# Mutational analysis of a nanobody against a bacteriocin immunity protein

The target is a bacteriocin immunity protein from Streptococcus hyointestinalis. The site is a mostly helical surface, with adjoining loops, where charged and polar side chains lie among hydrophobic ones.

Target sequence: MKEKETALLMLDNLLADQTIQDNPTLYQLFELGRKRVQNVQKEPELNMVLASISSDLSRYLMLHKYKAPQSAISFGYWVSKYPHKWQGFFPTLQMLAMSLLGMFK

Starting binder, a 118-residue nanobody: QVQLVESGGGLVQAGGSLRLSCAASRSISNIDYMGWYRQAPGKQRELVADINLDGIADYADSVKGRFTIARDNAKNTAYLQMNSLKPEDTAVYYCNAVLYSGPPRKLWGQGTQVTVSS

Folding the sequences together gives this model.
């Protein structure tokens, strides 16, 4: 899957980012997310894993007063656009993306 | 239909402890998150503790080190141990469950009052 390879690349870049490495909670979240993406065999599984990572990031933002490293916020934007390809999942992923962006309300 | 039922709230003196419980009225598989929100008078409801399906917990800065969230997946139950309580912890505490299996759903409890007196 082309989308799986893109997700792995983005997560690898995220895990190498010093601002993420200095944030144990986000590092753990993205490291677990990367392991799950690596094990995906089919496209619907990928969408569910990406939605889960997006949801974890959304809850992190709610707990931390909507502050996060820029790389985490940028990843949140990317993952919200990707799920828009899947009709039955769009409203959920969009709601999660809006939570990641909390400042827009 | 599934309902969340909170228990364990009450009146406690500052420095005291309370343990909140939240149980689903029916068995549900794969609850992705269980968490606790609180709402003090005149304030917005805020998420203070959450725990995902893998048992990874996170906390708002205001409660970190004093509150501990845990879940028992076999019983579909979450617990919030609240230690070193302060008057500013006074609020209605709401249990929340989020499921992403199929259509996403959010389930809420009715809330339980926690009052911390000085």
């Amino acid at each position: 899957m082309k989308e799986k390879e893109t997700a792995l690349l983005m997560l690898d870049n995220l895990l190498a980012d010093q601002t993420i490495q200095d944030n144990p909670t986000l590092y753990q979240l993205f490291e677990l997310g990367r392991k799950r993406v690596q094990n995906v065999q089919k496209e619907p599984e990928l969408n569910m894993v990406l939605a889960s990572i997006s949801s974890d990031l959304s809850r992190y933002l709610m707990l931390h007063k909507y502050k996060a490293p820029q790389s985490a916020i940028s990843f949140g934007y990317w993952v919200s656009k990707y799920p828009h390809k899947w009709q039955g999942f769009f409203p959920t992923l969009q709601m999660l993306a809006m939570s990641l962006l909390g400042m827009f309300k | 239909q599934v309902q969340l039922v909170e228990s364990g709230g009450g009146l406690v003196q500052a420095g005291g402890s309370l343990r909140l419980s939240c149980a689903a009225s029916r068995s549900i598989s794969n609850i992705d998150y269980m968490g606790w929100y609180r709402q003090a008078p005149g304030k917005q409801r805020e998420l203070v503790a959450d725990i995902n399906l893998d048992g990874i917990a996170d906390y708002a800065d205001s409660v970190k080190g004093r509150f501990t969230i845990a879940r028992d997946n076999a019983k579909n139950t979450a617990y919030l141990q609240m230690n070193s309580l302060k008057p500013e912890d006074t609020a209605v505490y709401y249990c929340n469950a989020v499921l992403y299996s199929g259509p996403p759903r959010k389930l809420w409890g009715q809330g339980t009052q926690v009052t911390v007196s000085s």

All structures and binding effects described here are predicted by computation, and none has been measured. Residues are numbered sequentially along each chain, not by an antibody scheme. Each trial modifies the reference, the best design up to that point.

## 1. D54F+Y100F

If the binder takes on D54F+Y100F, its engagement with the target will likely be severely impaired. Asp54 in CDR2 forms a salt bridge with target Arg36 and lies against target Leu32, while Tyr100 in CDR3 contacts target Ser55. The variant has no reliable binding pose. Loss of the salt bridge is a plausible cause, but the two mutations are not separated.

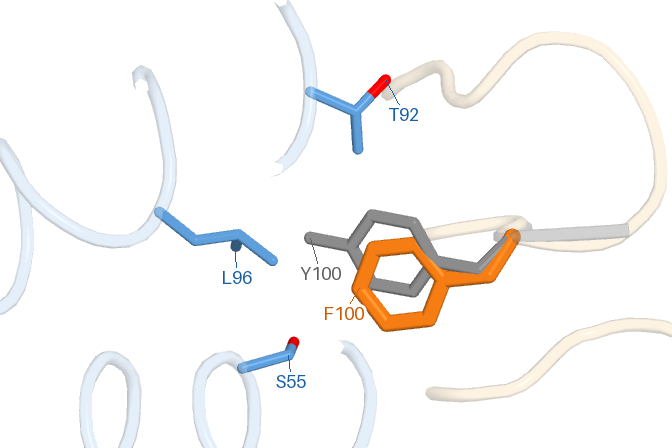
Y100F near target Ser55, Thr92 and Leu96, with the old side chain gray, the new one orange and target residues blue. Dashes in these pictures mark polar contacts in a single prediction; the description keeps to bonds found in a majority of the models.

## 2. D58A

If the binder is given D58A, it will likely bind the target far worse. Asp58 in CDR2 rests against target Leu63 and His64 and hydrogen-bonds to the histidine. With alanine, no dependable complex emerges, suggesting that the carboxylate helps anchor the loop.

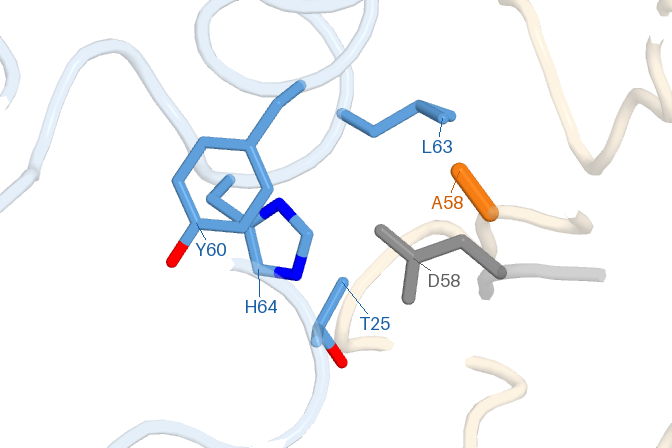
D58A beside target Thr25, Tyr60, Leu63 and His64.

## 3. I56H+P104Q

Predicted binding after I56H+P104Q deteriorates sharply. Ile56 in CDR2 contacts target Gln28, whereas Pro104 in CDR3 has no consistent partner. The variant cannot be placed with confidence. A polar ring may fit poorly where isoleucine sits, or removing proline may loosen CDR3.

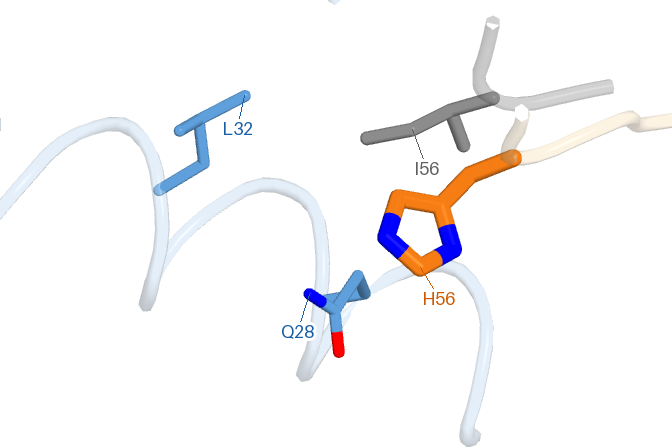
I56H beside target Gln28 and Leu32.

## 4. P104D

Engineered into the reference, P104D is predicted to loosen binding greatly. Binder Pro104 has no stable contact to lose, yet aspartate leaves the pose unresolved. The contacts do not explain this result.

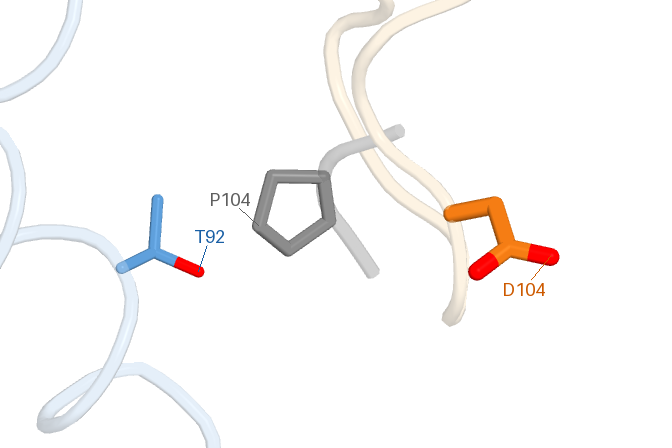
P104D near target Thr92.

## 5. G102P+P103R

G102P+P103R is a predicted improvement on the reference. Binder Gly102 only grazes target Phe89, and Pro103 has no steady partner. Neither new residue holds a contact, but nearby binder Tyr100 gains packing against target Trp86. The benefit may therefore come from a reshaped CDR3, with no way to credit either mutation alone. Both are carried forward.

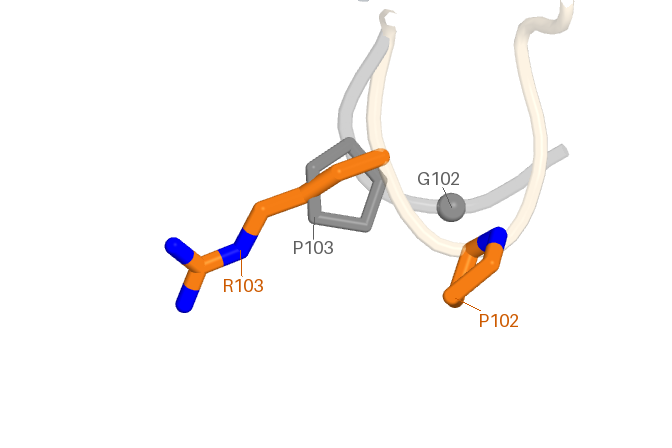
G102P+P103R, with no target residue close enough to be drawn.

## 6. N52V+D58Y

With N52V+D58Y, engagement with the target will likely be strongly impaired. In CDR2, Asn52 hydrogen-bonds to target Asp56, and Asp58 bonds to target His64 while touching target Thr25 and Leu63. No credible pose remains. The valine side chain cannot hydrogen-bond and tyrosine replaces a small acid with a bulky ring, so either could be responsible.

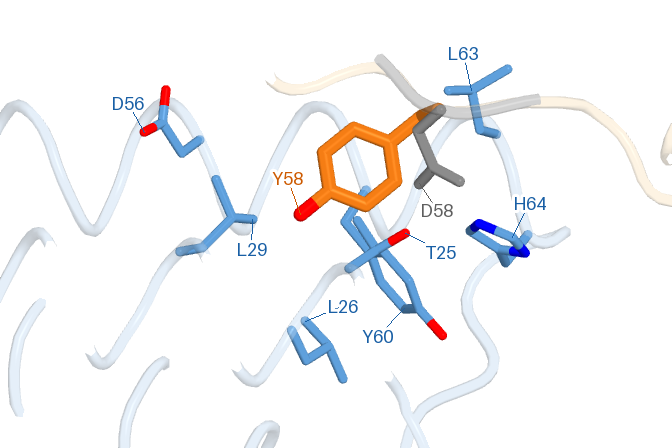
D58Y among target residues including Thr25, Tyr60, Leu63 and His64.

## 7. P104E

Given P104E, the binder will likely bind far worse. Binder Pro104 now lies against target Phe89, whereas glutamate hydrogen-bonds to target Ser55, and the pose shifts. Binder Tyr33 loses its packing with that serine and its hydrogen bonds to target Asp56. Binder Asp32 gains a salt bridge to target Arg36 but also approaches the like charge of target Asp56. The new contacts apparently fail to offset the disruption.

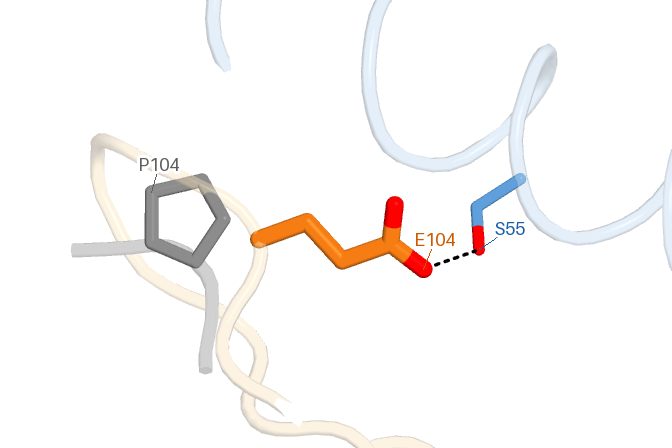
P104E beside target Ser55.

## 8. Y33H

Modelled binding after Y33H improves. In CDR1, histidine keeps the tyrosine's hydrogen bonds to target Ser55 and Asp56 and its contact with target Arg59, giving up only target Phe90. Neighbouring binder Asp32 gains a hydrogen bond to target Ser52, although it also nears the negative target Asp56. The smaller polar ring may let the loop settle more favorably. Y33H joins the reference.

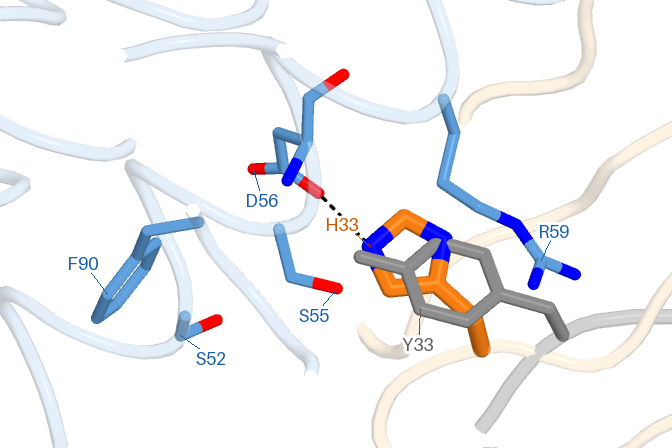
Y33H with target Ser52, Ser55, Asp56, Arg59 and Phe90.

## 9. S101E

Introduced into the reference, S101E is expected to leave binding about the same. Ser101 in CDR3 brushes target Met48, and the longer glutamate packs against it. Methionine offers the acid no charge partner, which may be why the added contact brings no clear gain. Ser101 is retained.

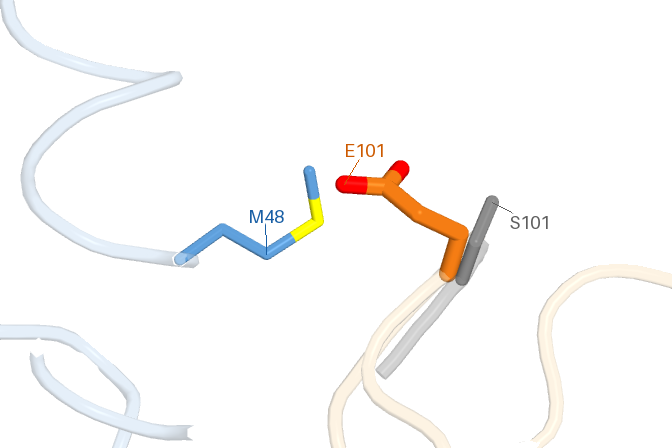
S101E beside target Met48.

## 10. D58K

D58K is a large predicted regression from the reference. Binder Asp58 fits against target Thr25, Leu63 and His64, whereas the lysine variant finds no convincing pose. Lysine is longer, reverses the charge and cannot accept a hydrogen bond from the histidine, consistent with a preference for a short acid here.

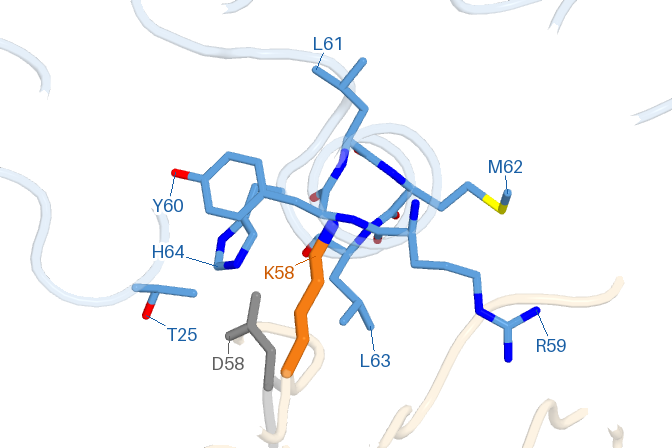
D58K among target residues including Thr25, Arg59, Leu63 and His64.

## 11. H33F

If the binder takes on H33F, its engagement will likely be greatly impaired. Binder His33 hydrogen-bonds to target Ser55 and Asp56, and with phenylalanine the binding mode becomes uncertain. Because tyrosine and histidine both support a complex, the likely deficit is a polar group on the ring.

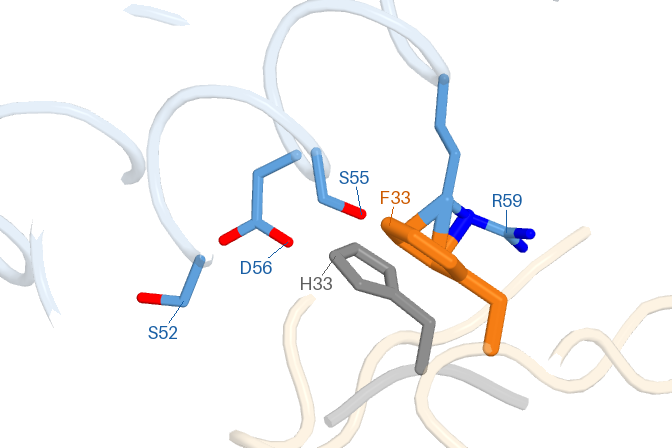
H33F with target Ser52, Ser55, Asp56 and Arg59.

## 12. H33F+Y100F

If given H33F+Y100F, the binder will likely bind much worse. Besides the polar ring of binder His33, this removes the hydroxyl of binder Tyr100, a residue that bonds to the backbone of target Ala51 and nestles among target Ser52, Ser55, Trp86 and Phe89. No reliable pose results. H33F does this alone, so the cost of Y100F remains unknown.

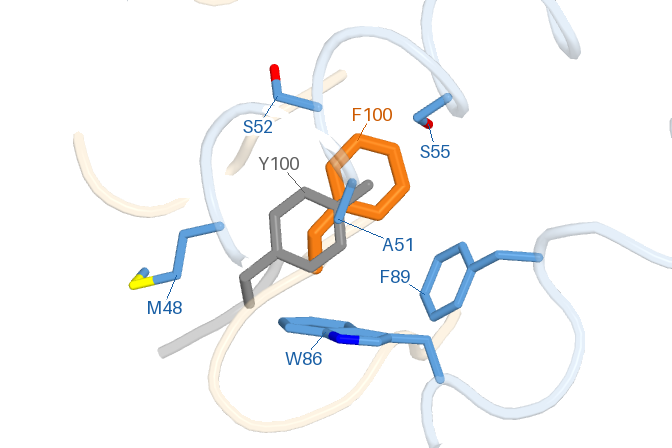
Y100F with target Met48, Ala51, Ser52, Ser55, Trp86 and Phe89.

## 13. N96F

Computed binding after N96F deteriorates. Asn96, at the base of CDR3, hydrogen-bonds to target Arg59, while phenylalanine only packs against it. Aromatic rings can pair well with arginine, but here the polar bond appears to be worth more.

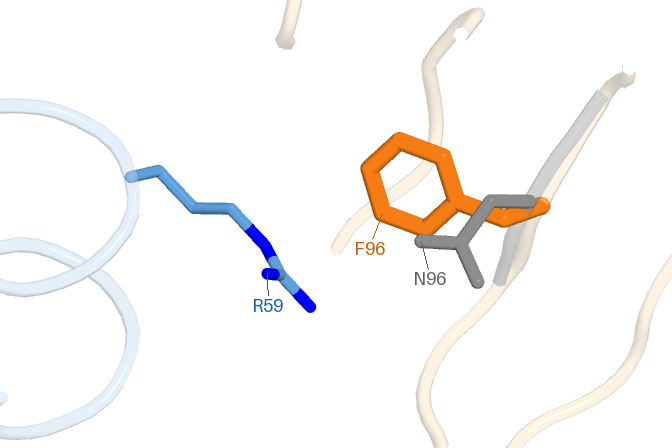
N96F beside target Arg59.

## 14. I56G

Built into the reference, I56G is predicted to weaken binding severely. Binder Ile56 covers target Gln28, Leu29 and Leu32, while glycine scarcely reaches the glutamine. Binder His33 also loses its contacts with target Ser55, and binder Asp32 its packing with target Ser52. Hydrophobic bulk in CDR2 thus seems to help seat CDR1 as well.

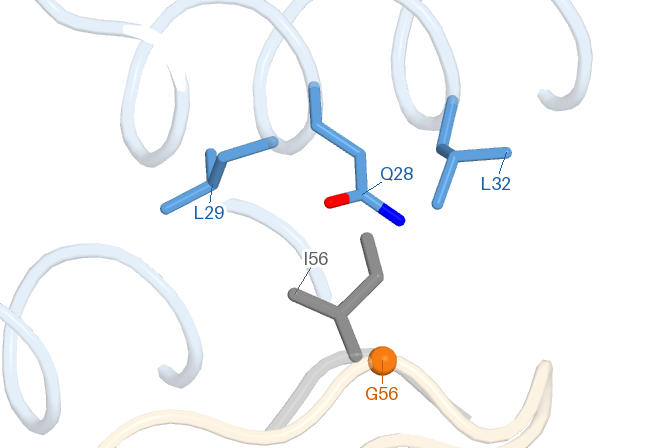
I56G with target Gln28, Leu29 and Leu32.

## 15. P104E

On the current reference, P104E is a predicted improvement. Binder Pro104 contacts target Trp86 and Phe89; glutamate instead lies along target Phe90 and Pro91 and hydrogen-bonds to the backbone and side chain of target Thr92. Binder Tyr37 gains a bond to target Arg59, and binder Tyr100 and Pro102 meet target Met48. Losses include the bond from binder His33 to target Ser55.

The only sequence difference from the trial 7 variant is Y33H, so the effect of this glutamate evidently depends on CDR1, perhaps through the pose it allows. P104E is carried forward.

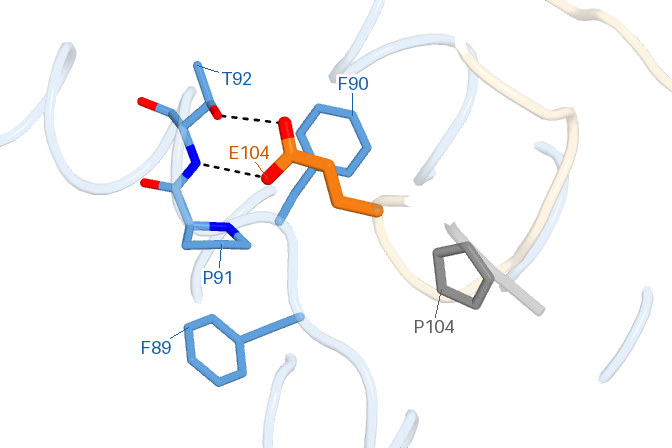
P104E with target Phe89, Phe90, Pro91 and Thr92.

## 16. D54E+D58E

With D54E+D58E, engagement will likely be impaired. Both charges are conserved, but binder Glu54 only skims target Leu32 and Arg36, without the salt bridge, and binder Glu58 lacks the hydrogen bond to target His64. Binder Asn52 also loses its bond to target Asp56, although binder Arg103 gains contact with target Gln87. Side-chain length appears to matter for at least one of these acids.

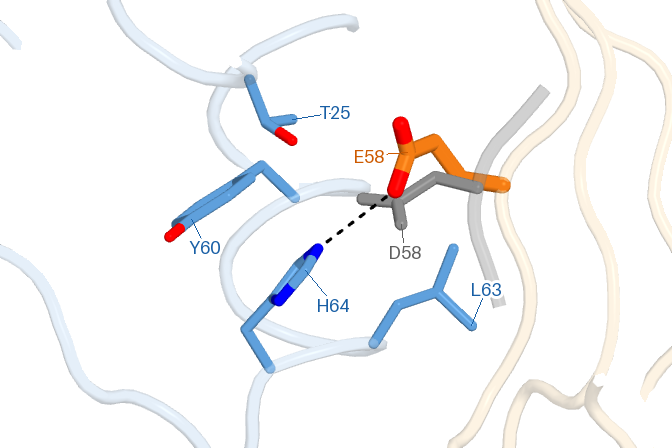
D58E beside target Thr25, Tyr60, Leu63 and His64.

## 17. E104M

Given E104M, the binder will likely bind about as well as the reference. Methionine trades the glutamate's contacts, including the bonds to target Thr92, for packing against target Ala51. Binder Tyr37 and Pro102 gain contacts with target Met62 and Trp86, respectively. The added packing may balance the lost hydrogen bonds. Glu104 stays.

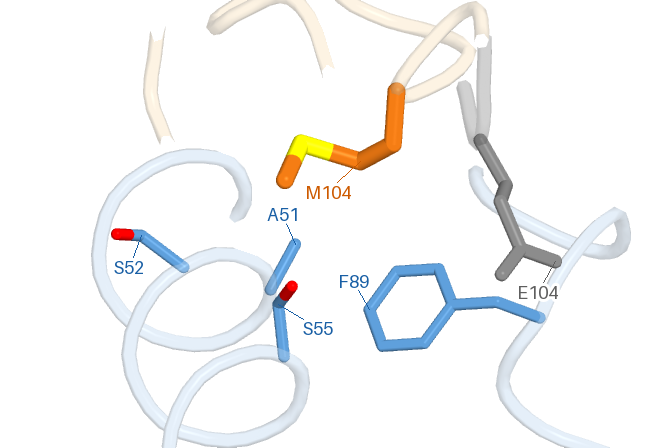
E104M with target Ala51, Ser52, Ser55 and Phe89.

## 18. M34G+L53I

Predicted binding after M34G+L53I improves. Met34 in CDR1 has marginal contact with target Arg59 and glycine has no steady partner, while Ile53 in CDR2 leans on target Arg36 as leucine does. Binder His33 gains a hydrogen bond to target Arg59 but loses its packing with target Ser55 and its bond to the backbone of target Asp56. Binder Asn52 and Asp58 add packing against target Asp56 and Thr25, respectively. The gain seems indirect and cannot be assigned to one mutation. Both are kept.

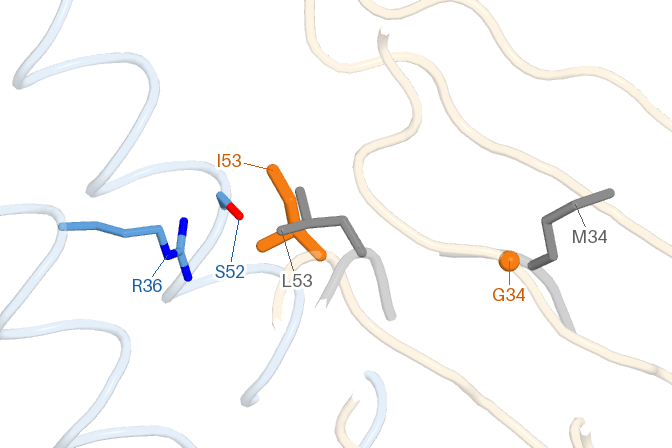
M34G+L53I with target Arg36 and Ser52.

## 19. H33E+I56N

Engineered into the reference, H33E+I56N is expected to loosen binding drastically. Binder His33 bonds to target Arg59, and binder Ile56 covers target Gln28, Leu29 and Leu32. The variant has no well-defined pose. Glutamate may be repelled by target Asp56, and asparagine is a poor match for leucines, but their effects are not separated.

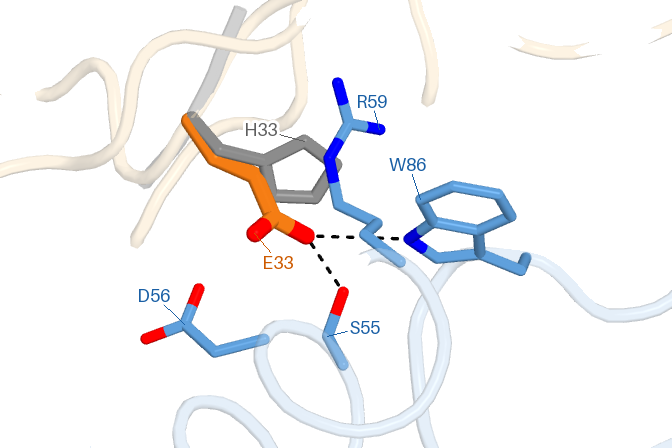
H33E with target Ser55, Asp56, Arg59 and Trp86.

## Final design and target preferences

The best design comes from trial 18 and carries Y33H+M34G+L53I+G102P+P103R+P104E. It is predicted to bind far better than the starting nanobody, and its interface is modelled with confidence.

Final sequence: QVQLVESGGGLVQAGGSLRLSCAASRSISNIDHGGWYRQAPGKQRELVADINIDGIADYADSVKGRFTIARDNAKNTAYLQMNSLKPEDTAVYYCNAVLYSPRERKLWGQGTQVTVSS

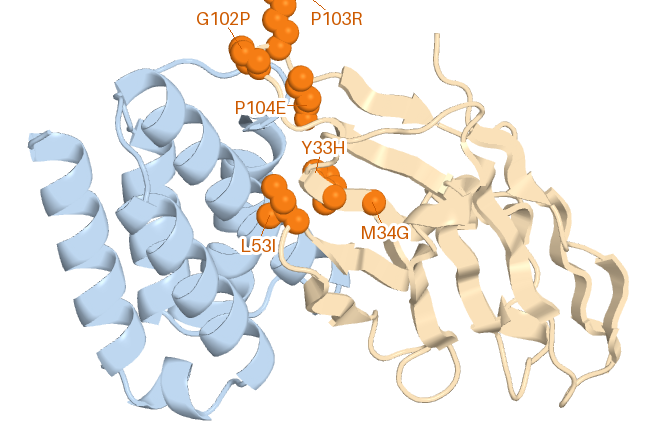
The whole final complex, with the target pale blue, the binder pale orange and side chains that differ from the start as orange spheres.

The predictions favor an interface built around CDR2. Short acids suit binder positions 54 and 58, facing target Arg36 and His64, and a hydrophobic side chain at position 56 covers target Leu29 and Leu32. Binder Asn52 supplies a hydrogen bond to target Asp56. Target Arg59 pairs with binder Asp50 and is flanked by framework Leu47. Near this arginine, the predictions favor asparagine over phenylalanine at binder position 96 and a hydrogen-bonding ring, preferably histidine, at position 33.

In CDR3, Tyr100 and Pro102 rest against target Met48. The binder pairs Pro102 with Arg103 and Gly34 with Ile53 are favored, each tested only together. Position 104 depends on context: glutamate and methionine do comparably well alongside His33, whereas acids fare badly alongside Tyr33.

The predictions disfavor stripping or reversing the charge at binder position 58, lengthening the acids at 54 and 58 together, removing the side chain at 56, and placing phenylalanine at 33 or 96.